The target is an ester cyclase from Bacteroidota.

Target sequence: MDALEKNKQVVRQFYTDGWNGRKFDIVHQTHAENWVHHDNSNPNDLGGGPEGNIKRMKELVQAFPDVRFDIEDMVAENDKVVVRFVASGTHKGQFGPIPPTEKQVKMLGYITHRLENGKIVEDWVVRDTYGLMIQLGVIQPGKQ

Starting minibinder sequence: SEQELLDYFTKELERIDSLVKAGGDKKELMKLLKEAVDGVDKEYADHKIGDIVYLYLMANAQNIKVLILQ

In silico complex, binder last:
């Protein structure tokens, strides 16, 4: 199995077992201890290694208990795997400043994972936060 | 902290909203709103608040702006 397929398998395991299977401890296998996270939606959050990632995953599940990540596409080249995903769920808990809305949502996103030695060491995520805020009823499109 | 900034700007916007509903001077209320929005923009540009907090505050500001301009 070539390195690109091995890298894809690590990334796929994170979404299928980690996120969708709620096997949060798998992050210690899929992510490096020095893991760094780049998220323009939360720029003060630089990752905090596997434990930091697990904490954020649990916080999202608390806000959206039925959250699922569906991999729509996965492309690997060199040391990187790019995932186009859809995150879906029902807003049942506090989400940042937003109290529960009971809305069902779907959020599109892209994330680039950089791997070293079969572990994710760094990633960059961009999400459709504006679309999410519309679906949550926070933003009413077309008002000026 | 991000939470402290969220609390601060939320209180600022609530105060402006109350003055709008009480029939305050529209030019002064637009000036106050612009000052609050400029503050939110600065904290976002300085990476002190993230997208969710930024969009939440800007949505609140936009709702107030609509009321002023009616």
């Amino acid at each position: 199995m070539d390195a690109l397929e091995k890298n894809k398998q690590v990334v796929r395991q994170f979404y299928t077992d980690g996120w969708n299977g709620r096997k949060f401890d798998i992050v210690h296998q899929t992510h490096a201890e020095n893991w760094v996270h780049h998220d323009n939606s939360n720029p003060n959050d630089l990752g905090g290694g596997p434990e930091g990632n697990i904490k954020r995953m649990k916080e999202l599940v608390q806000a959206f208990p039925d959250v699922r990540f569906d991999i729509e596409d996965m492309v690997a080249e060199n040391d990187k795997v790019v995932v186009r995903f859809v995150a879906s769920g029902t807003h049942k808990g506090q989400f940042g400043p937003i109290p529960p809305t009971e809305k069902q949502v779907k959020m599109l996103g892209y994330i680039t994972h950089r791997l070293e030695n079969g572990k994710i060491v760094e990633d960059w995520v961009v999400r459709d936060t504006y679309g999410l805020m519309i679906q949550l009823g926070v933003i009413q499109p077309g008002k000026q | 902290s991000e939470q402290e900034l969220l609390d601060y700007f939320t209180k600022e916007l609530e105060r402006i909203d109350s003055l709008v509903k009480a029939g305050g001077d529209k030019k002064e209320l637009m000036k106050l709103l612009k000052e609050a929005v400029d503050g939110v923009d600065k904290e976002y540009a300085d990476h002190k608040i993230g997208d969710i907090v930024y969009l939440y505050l800007m949505a609140n500001a936009q709702n107030i702006k609509v009321l002023i301009l009616q």

All structures and binding effects described here come from computer predictions, not laboratory tests.

Would you regret ordering a binder with Leu55Trp, going by predicted binding?

Result: Probably; it binds worse than the starting design, our baseline. Leu55, in the binder's third helix, packs against the target's Thr129, Tyr130, Met133 and Ile139. Tryptophan keeps all but Thr129, and its bulky double ring may fit this largely hydrophobic patch less well.

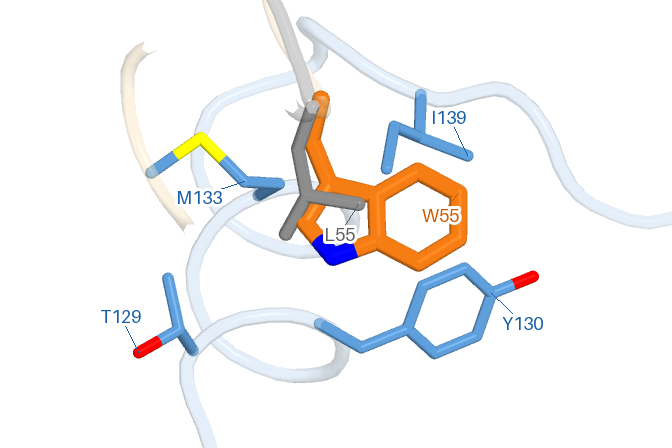
Leu55Trp beside the target's Thr129, Tyr130, Met133 and Ile139, with the old side chain gray, the new one orange and target residues blue. Throughout, dashed lines are the polar contacts of just the one model drawn; only those that persist from model to model count as bonds in the text.

What happens to binding when the binder carries Ile52Arg?

Result: Predicted binding deteriorates. Ile52, on the same helix, nestles against the target's Phe95, Pro97 and Met133. Arginine loses Pro97 and brings a charge into greasy surroundings, a likely mismatch.

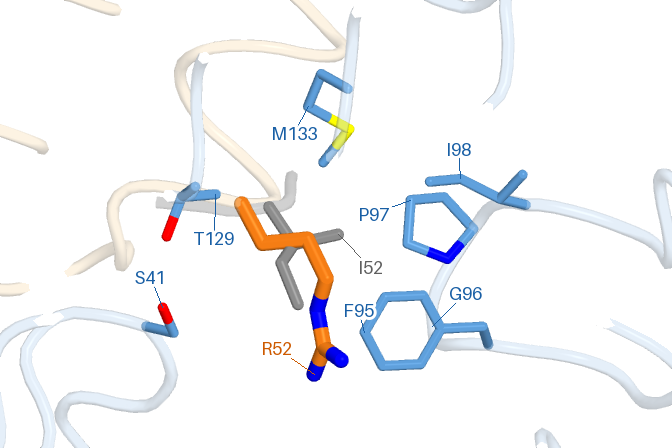
Ile52Arg near the target's Phe95, Pro97 and Met133.

True or false: Lys48Tyr changes predicted binding very little?

Result: False; it deteriorates sharply, and the complex cannot be modelled reliably. Lys48, in a binder loop, only grazes the target's Asn44, so its contacts do not explain the damage.

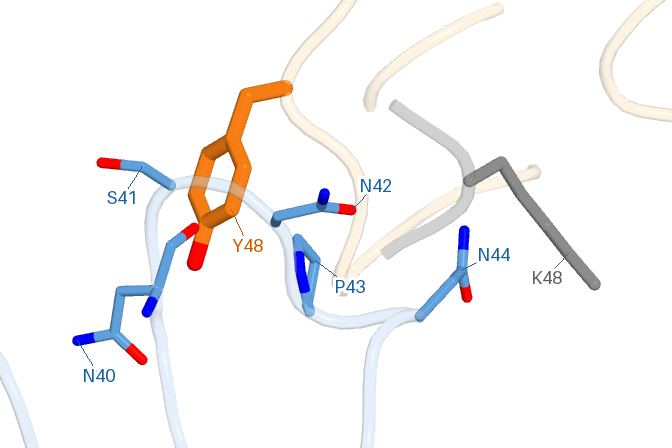
Lys48Tyr, overlaid on the baseline pose, near target residues Asn40 to Asn44.

Do Asp51Trp and Gln62Ala strengthen or weaken the modelled complex?

Result: They weaken it. Tryptophan reaches the target's Phe95 and Met133 but gives up Asp51's hydrogen bond to target Ser41. Alanine loses Gln62's packing and backbone hydrogen bonds with the target's Lys143 and Gln144. Either third-helix mutation could be responsible.

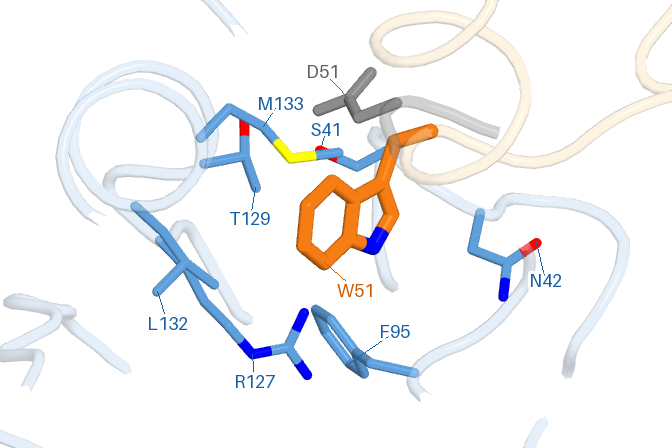
Asp51Trp among the target's Ser41, Phe95, Thr129 and Met133.

Is the combination of Glu35Ala, His47Gly and Leu67Arg a predicted upgrade?

Result: No, it is a sideways move, and the baseline stays. Binder positions 35 and 67 make no lasting target contact. Glycine loses the loop residue His47's packing on target Pro43 and backbone hydrogen bond to Asn44, perhaps offset by a new hydrogen bond from binder Asp51 to target Asn40.

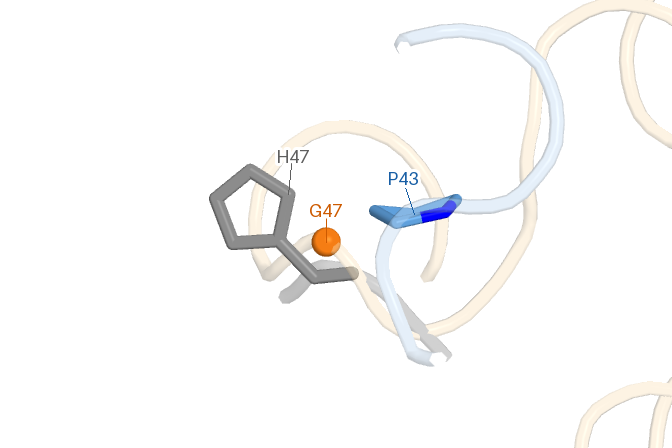
His47Gly next to the target's Pro43.

Does predicted binding rise after Leu6Phe, Leu55Ala and Asn63Arg?

Result: No, it falls steeply, leaving no trustworthy pose. Leu6, in the binder's first helix, rests on target Pro97, while Asn63 only brushes target Lys143. Stripping away Leu55's hydrophobic bulk is a plausible cause, though this candidate cannot isolate it.

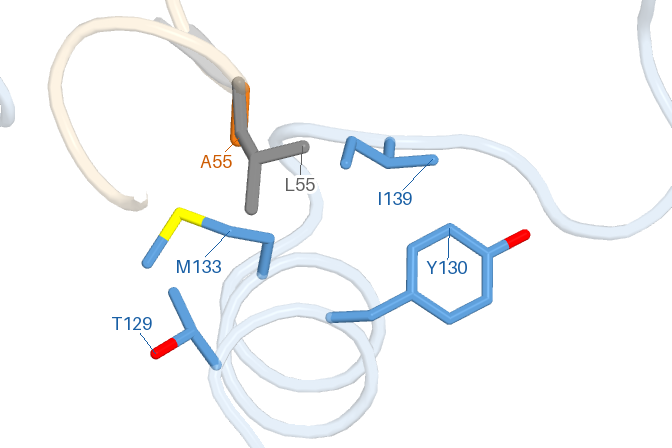
Leu55Ala facing the target's Thr129, Tyr130, Met133 and Ile139.

Would you regret ordering Gly50Gln, Val53Ile and Gln62Asn together?

Result: Very likely; predicted binding is far worse, with no dependable pose. In the baseline, Gly50 skims the target's Ser41 and Pro43, and Val53 rests on its Pro97. Larger residues might crowd these spots, or the shorter Asn62 might miss Gln62's hydrogen bonds.

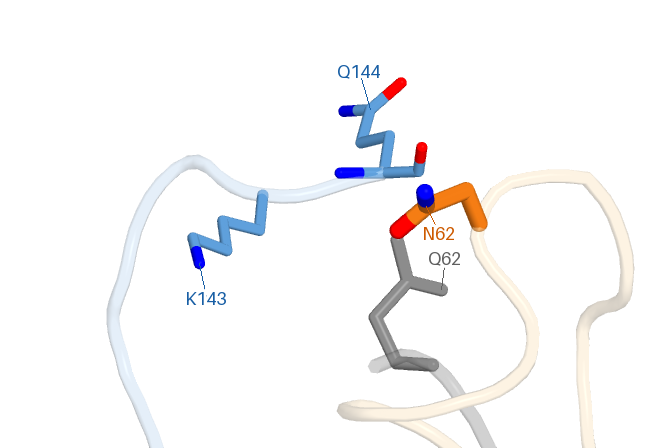
Gln62Asn, overlaid on the baseline pose, near the target's Lys143 and Gln144.

What happens to binding when the binder carries Ala59Gly?

Result: Predicted binding improves, making this the new baseline. Ala59, in the third helix, packs on target Val138, which glycine only grazes. Removing the methyl group may let the helix settle differently: binder Tyr56 now meets Val138, Gln62 replaces Leu55 against target Ile139, and binder Glu2 hydrogen-bonds to target Asn44.

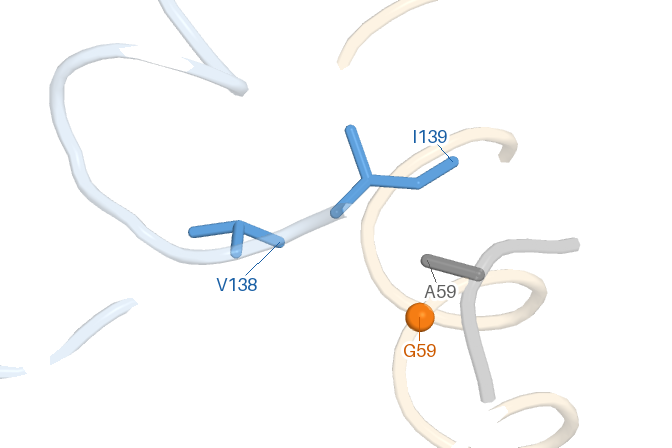
Ala59Gly beside the target's Val138 and Ile139.

True or false: Gln62Ser changes predicted binding very little?

Result: False; it deteriorates greatly. In this baseline, Gln62 packs on target Ile139 and hydrogen-bonds to the backbone of Gln140. Serine is polar too, but seems too short to hold either. Hydrogen bonds to the target's Ser41 and Asn44 also disappear elsewhere.

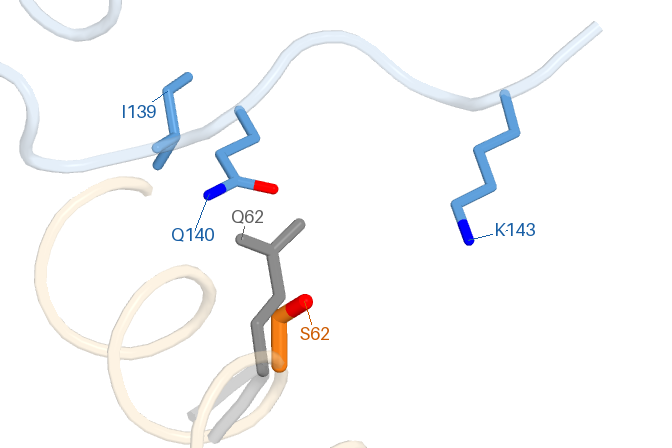
Gln62Ser near the target's Ile139, Gln140 and Lys143.

Do Tyr56Trp and Val66Asp strengthen or weaken the modelled complex?

Result: They strengthen it, and both join the baseline. Tryptophan keeps tyrosine's contacts with the target's Pro97 and Val138 and spreads onto Ile98 and Pro99, as suits a broad ring on a hydrophobic loop. Farther along the helix, where valine made no lasting contact, Asp66 forms a salt bridge with target Lys143. Binder Gln62 also shifts toward Lys143. Either mutation, or both, may drive the gain.

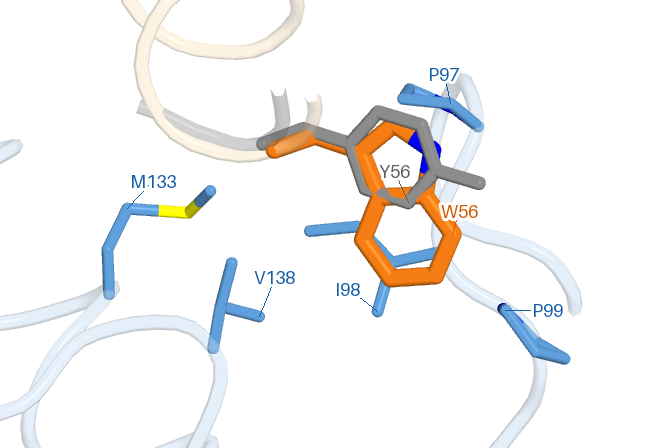
Tyr56Trp against the target's Pro97, Ile98, Pro99 and Val138.

Is Gln62Leu a predicted upgrade over the baseline?

Result: No, it is a downgrade. Leucine still packs on the target's Lys143 and Gln144, but cannot make glutamine's hydrogen bond to Gln144. Reach without a polar tip appears insufficient.

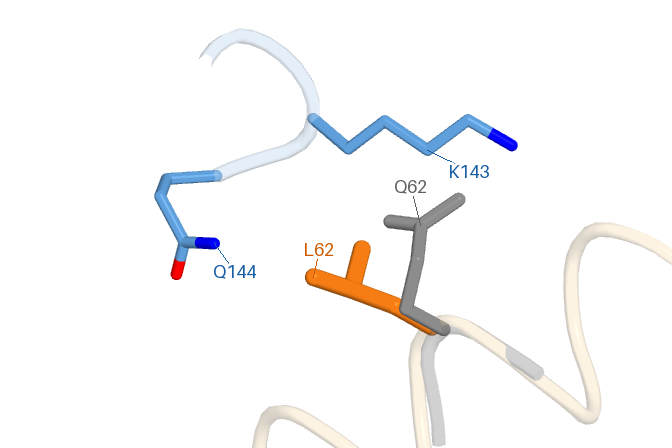
Gln62Leu beside the target's Lys143 and Gln144.

Does predicted binding rise after Leu6Val and Asp51Met?

Result: No, it falls. The shorter Val6 hardly reaches target Pro97, and binder Ile52 loses that proline too. Met51 keeps a backbone hydrogen bond to target Ser41 and adds packing on Tyr130, but lacks aspartate's side-chain hydrogen bond. Either loss could matter.

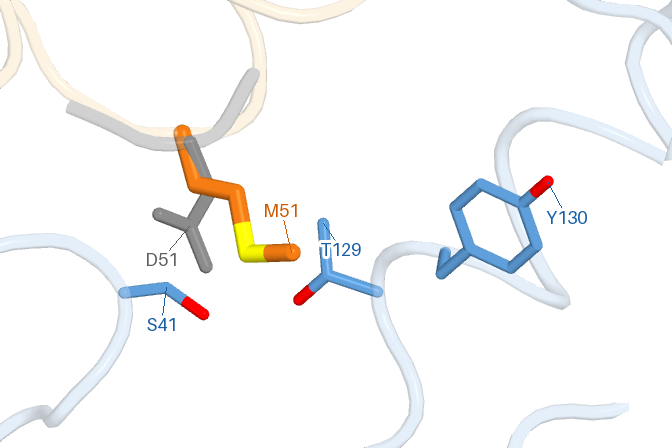
Asp51Met near the target's Ser41, Thr129 and Tyr130.

Would you regret ordering Ile52Val, Leu55Tyr and Trp56Tyr together?

Result: Not really; predicted binding is about the same, and the baseline stays. Val52 loses target Pro97, and Tyr56 loses Pro99 and Val138. Tyr55 keeps all of leucine's partners, and its ring may compensate, as may a regained hydrogen bond from binder Gln62 to target Gln140.

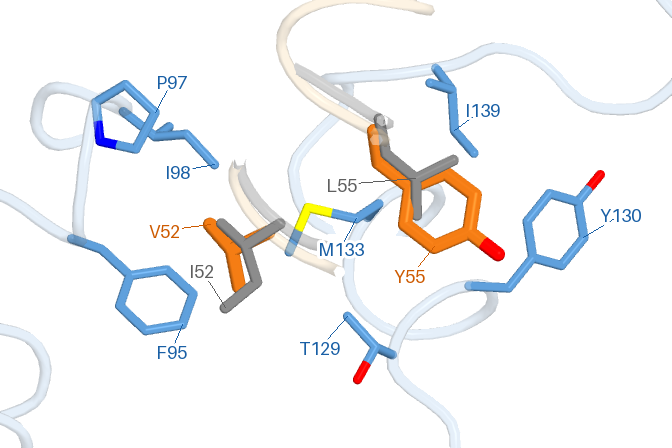
Leu55Tyr and Ile52Val among the target's Phe95, Pro97, Tyr130, Met133 and Ile139.

What happens to binding when the binder carries Lys48Arg, Gly50Asp and Met58Tyr?

Result: Predicted binding stays roughly level, so none is kept. Arg48 has no lasting target contact, and position 58 remains at the fringe. Asp50 gains packing on target Asn42, while binder Asp51 loses its side-chain hydrogen bond to target Ser41, perhaps an even trade.

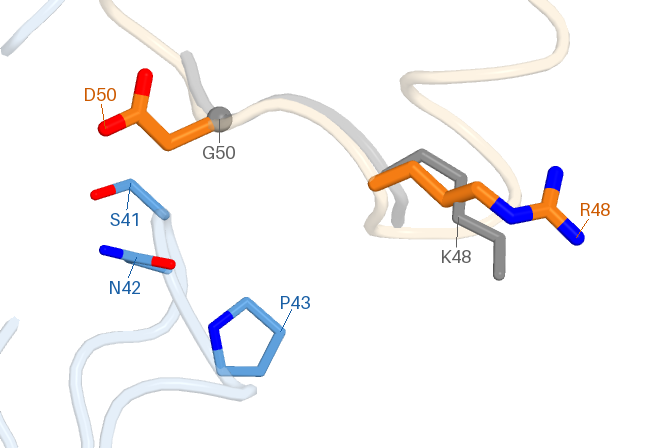
Gly50Asp and Lys48Arg near the target's Ser41, Asn42 and Pro43.

True or false: together, Gly50Ser, Asp51Met and Leu55Tyr change predicted binding very little?

Result: False; it improves, and all three enter the baseline. Ser50 packs on target Asn42. Met51 gives up the side-chain hydrogen bond to target Ser41 but keeps the backbone one and packs on Ser41 and Thr129. Tyr55 lets go of Thr129 but holds Tyr130, Met133 and Ile139, while binder Ile52 gains target Ile98. Better overall packing may explain the gain. Met51 and Tyr55 each appeared earlier in candidates that did not improve, so context seems to matter.

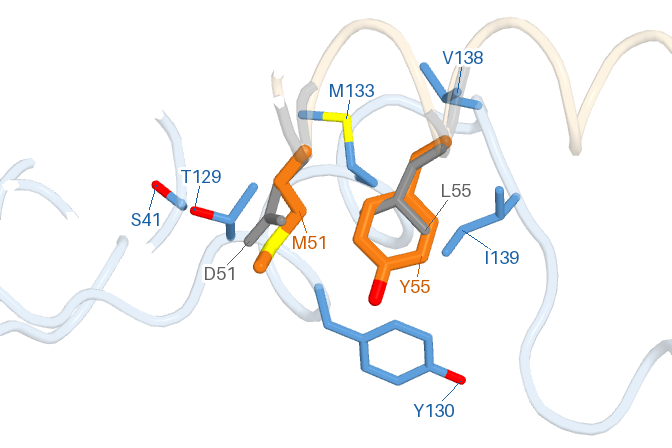
Leu55Tyr and Asp51Met facing the target's Ser41, Thr129, Tyr130, Met133 and Ile139.

Do Leu6Ile, His47Ala and Ile52Thr strengthen or weaken the modelled complex?

Result: They weaken it. Ile6 still rests on target Pro97, and Ala47 keeps the backbone hydrogen bond to Asn44 but loses Pro43. The smaller, more polar Thr52 loses the target's Pro97 and Ile98. It is the likeliest culprit, since removing the His47 side chain was tolerated earlier.

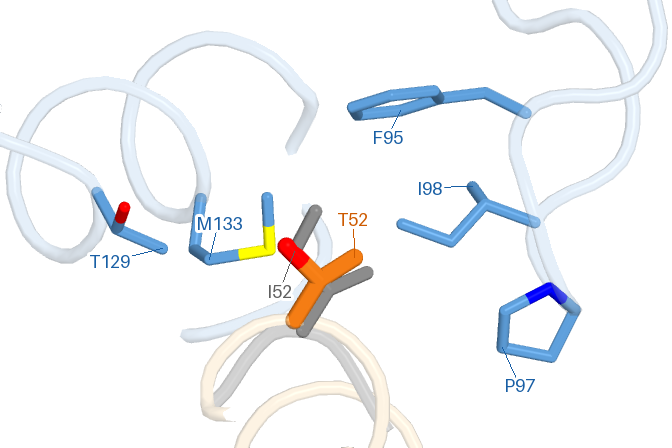
Ile52Thr among the target's Phe95, Pro97, Ile98 and Met133.

Is the combination of Val53Phe, Trp56Glu and Asp66Trp a predicted upgrade?

Result: No, it is a severe downgrade, and no reliable pose emerges. Glutamate swaps the ring covering the target's Pro97 to Pro99 for a charge, Trp66 cannot form the salt bridge to target Lys143, and Phe53 may crowd Pro97. Any of these could contribute.

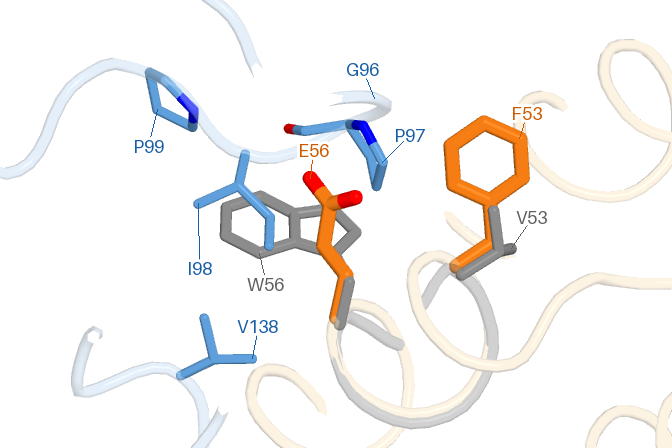
Trp56Glu and Val53Phe, overlaid on the baseline pose, near the target's Pro97, Ile98, Pro99 and Val138.

The best design carries Gly50Ser, Asp51Met, Leu55Tyr, Tyr56Trp, Ala59Gly and Val66Asp. It is predicted to bind far better than the start, with a confidently modelled interface.

Final sequence: SEQELLDYFTKELERIDSLVKAGGDKKELMKLLKEAVDGVDKEYADHKISMIVYYWLMGNAQNIKDLILQ

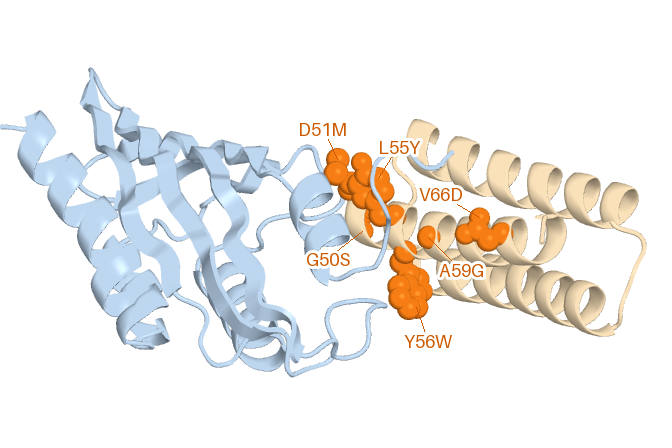
The whole final complex, with the target pale blue, the binder pale orange and side chains that differ from the start as orange spheres.

The predictions favor a binder whose third helix covers the target's hydrophobic patch, from Phe95 to Pro99 and across Tyr130, Met133, Val138 and Ile139. That means a branched hydrophobic residue at 52, leucine or tyrosine at 55, an aromatic ring at 56 and glycine at 59, with Leu6 and Val53 resting on target Pro97.

At one edge, they favor a long polar side chain, Gln62, and an acidic one, Asp66, facing the target's Lys143. At the other, Ser50 and Met51 fit against the target's Asn42 and Ser41. Some of these choices are supported only in combination.

The predictions argue against arginine at binder position 52, tryptophan at 55, tyrosine at 48, and shortening Gln62 or removing its polar tip. Less certainly, they also discourage a polar residue at 52, a tiny one at 55 and a charge at 56.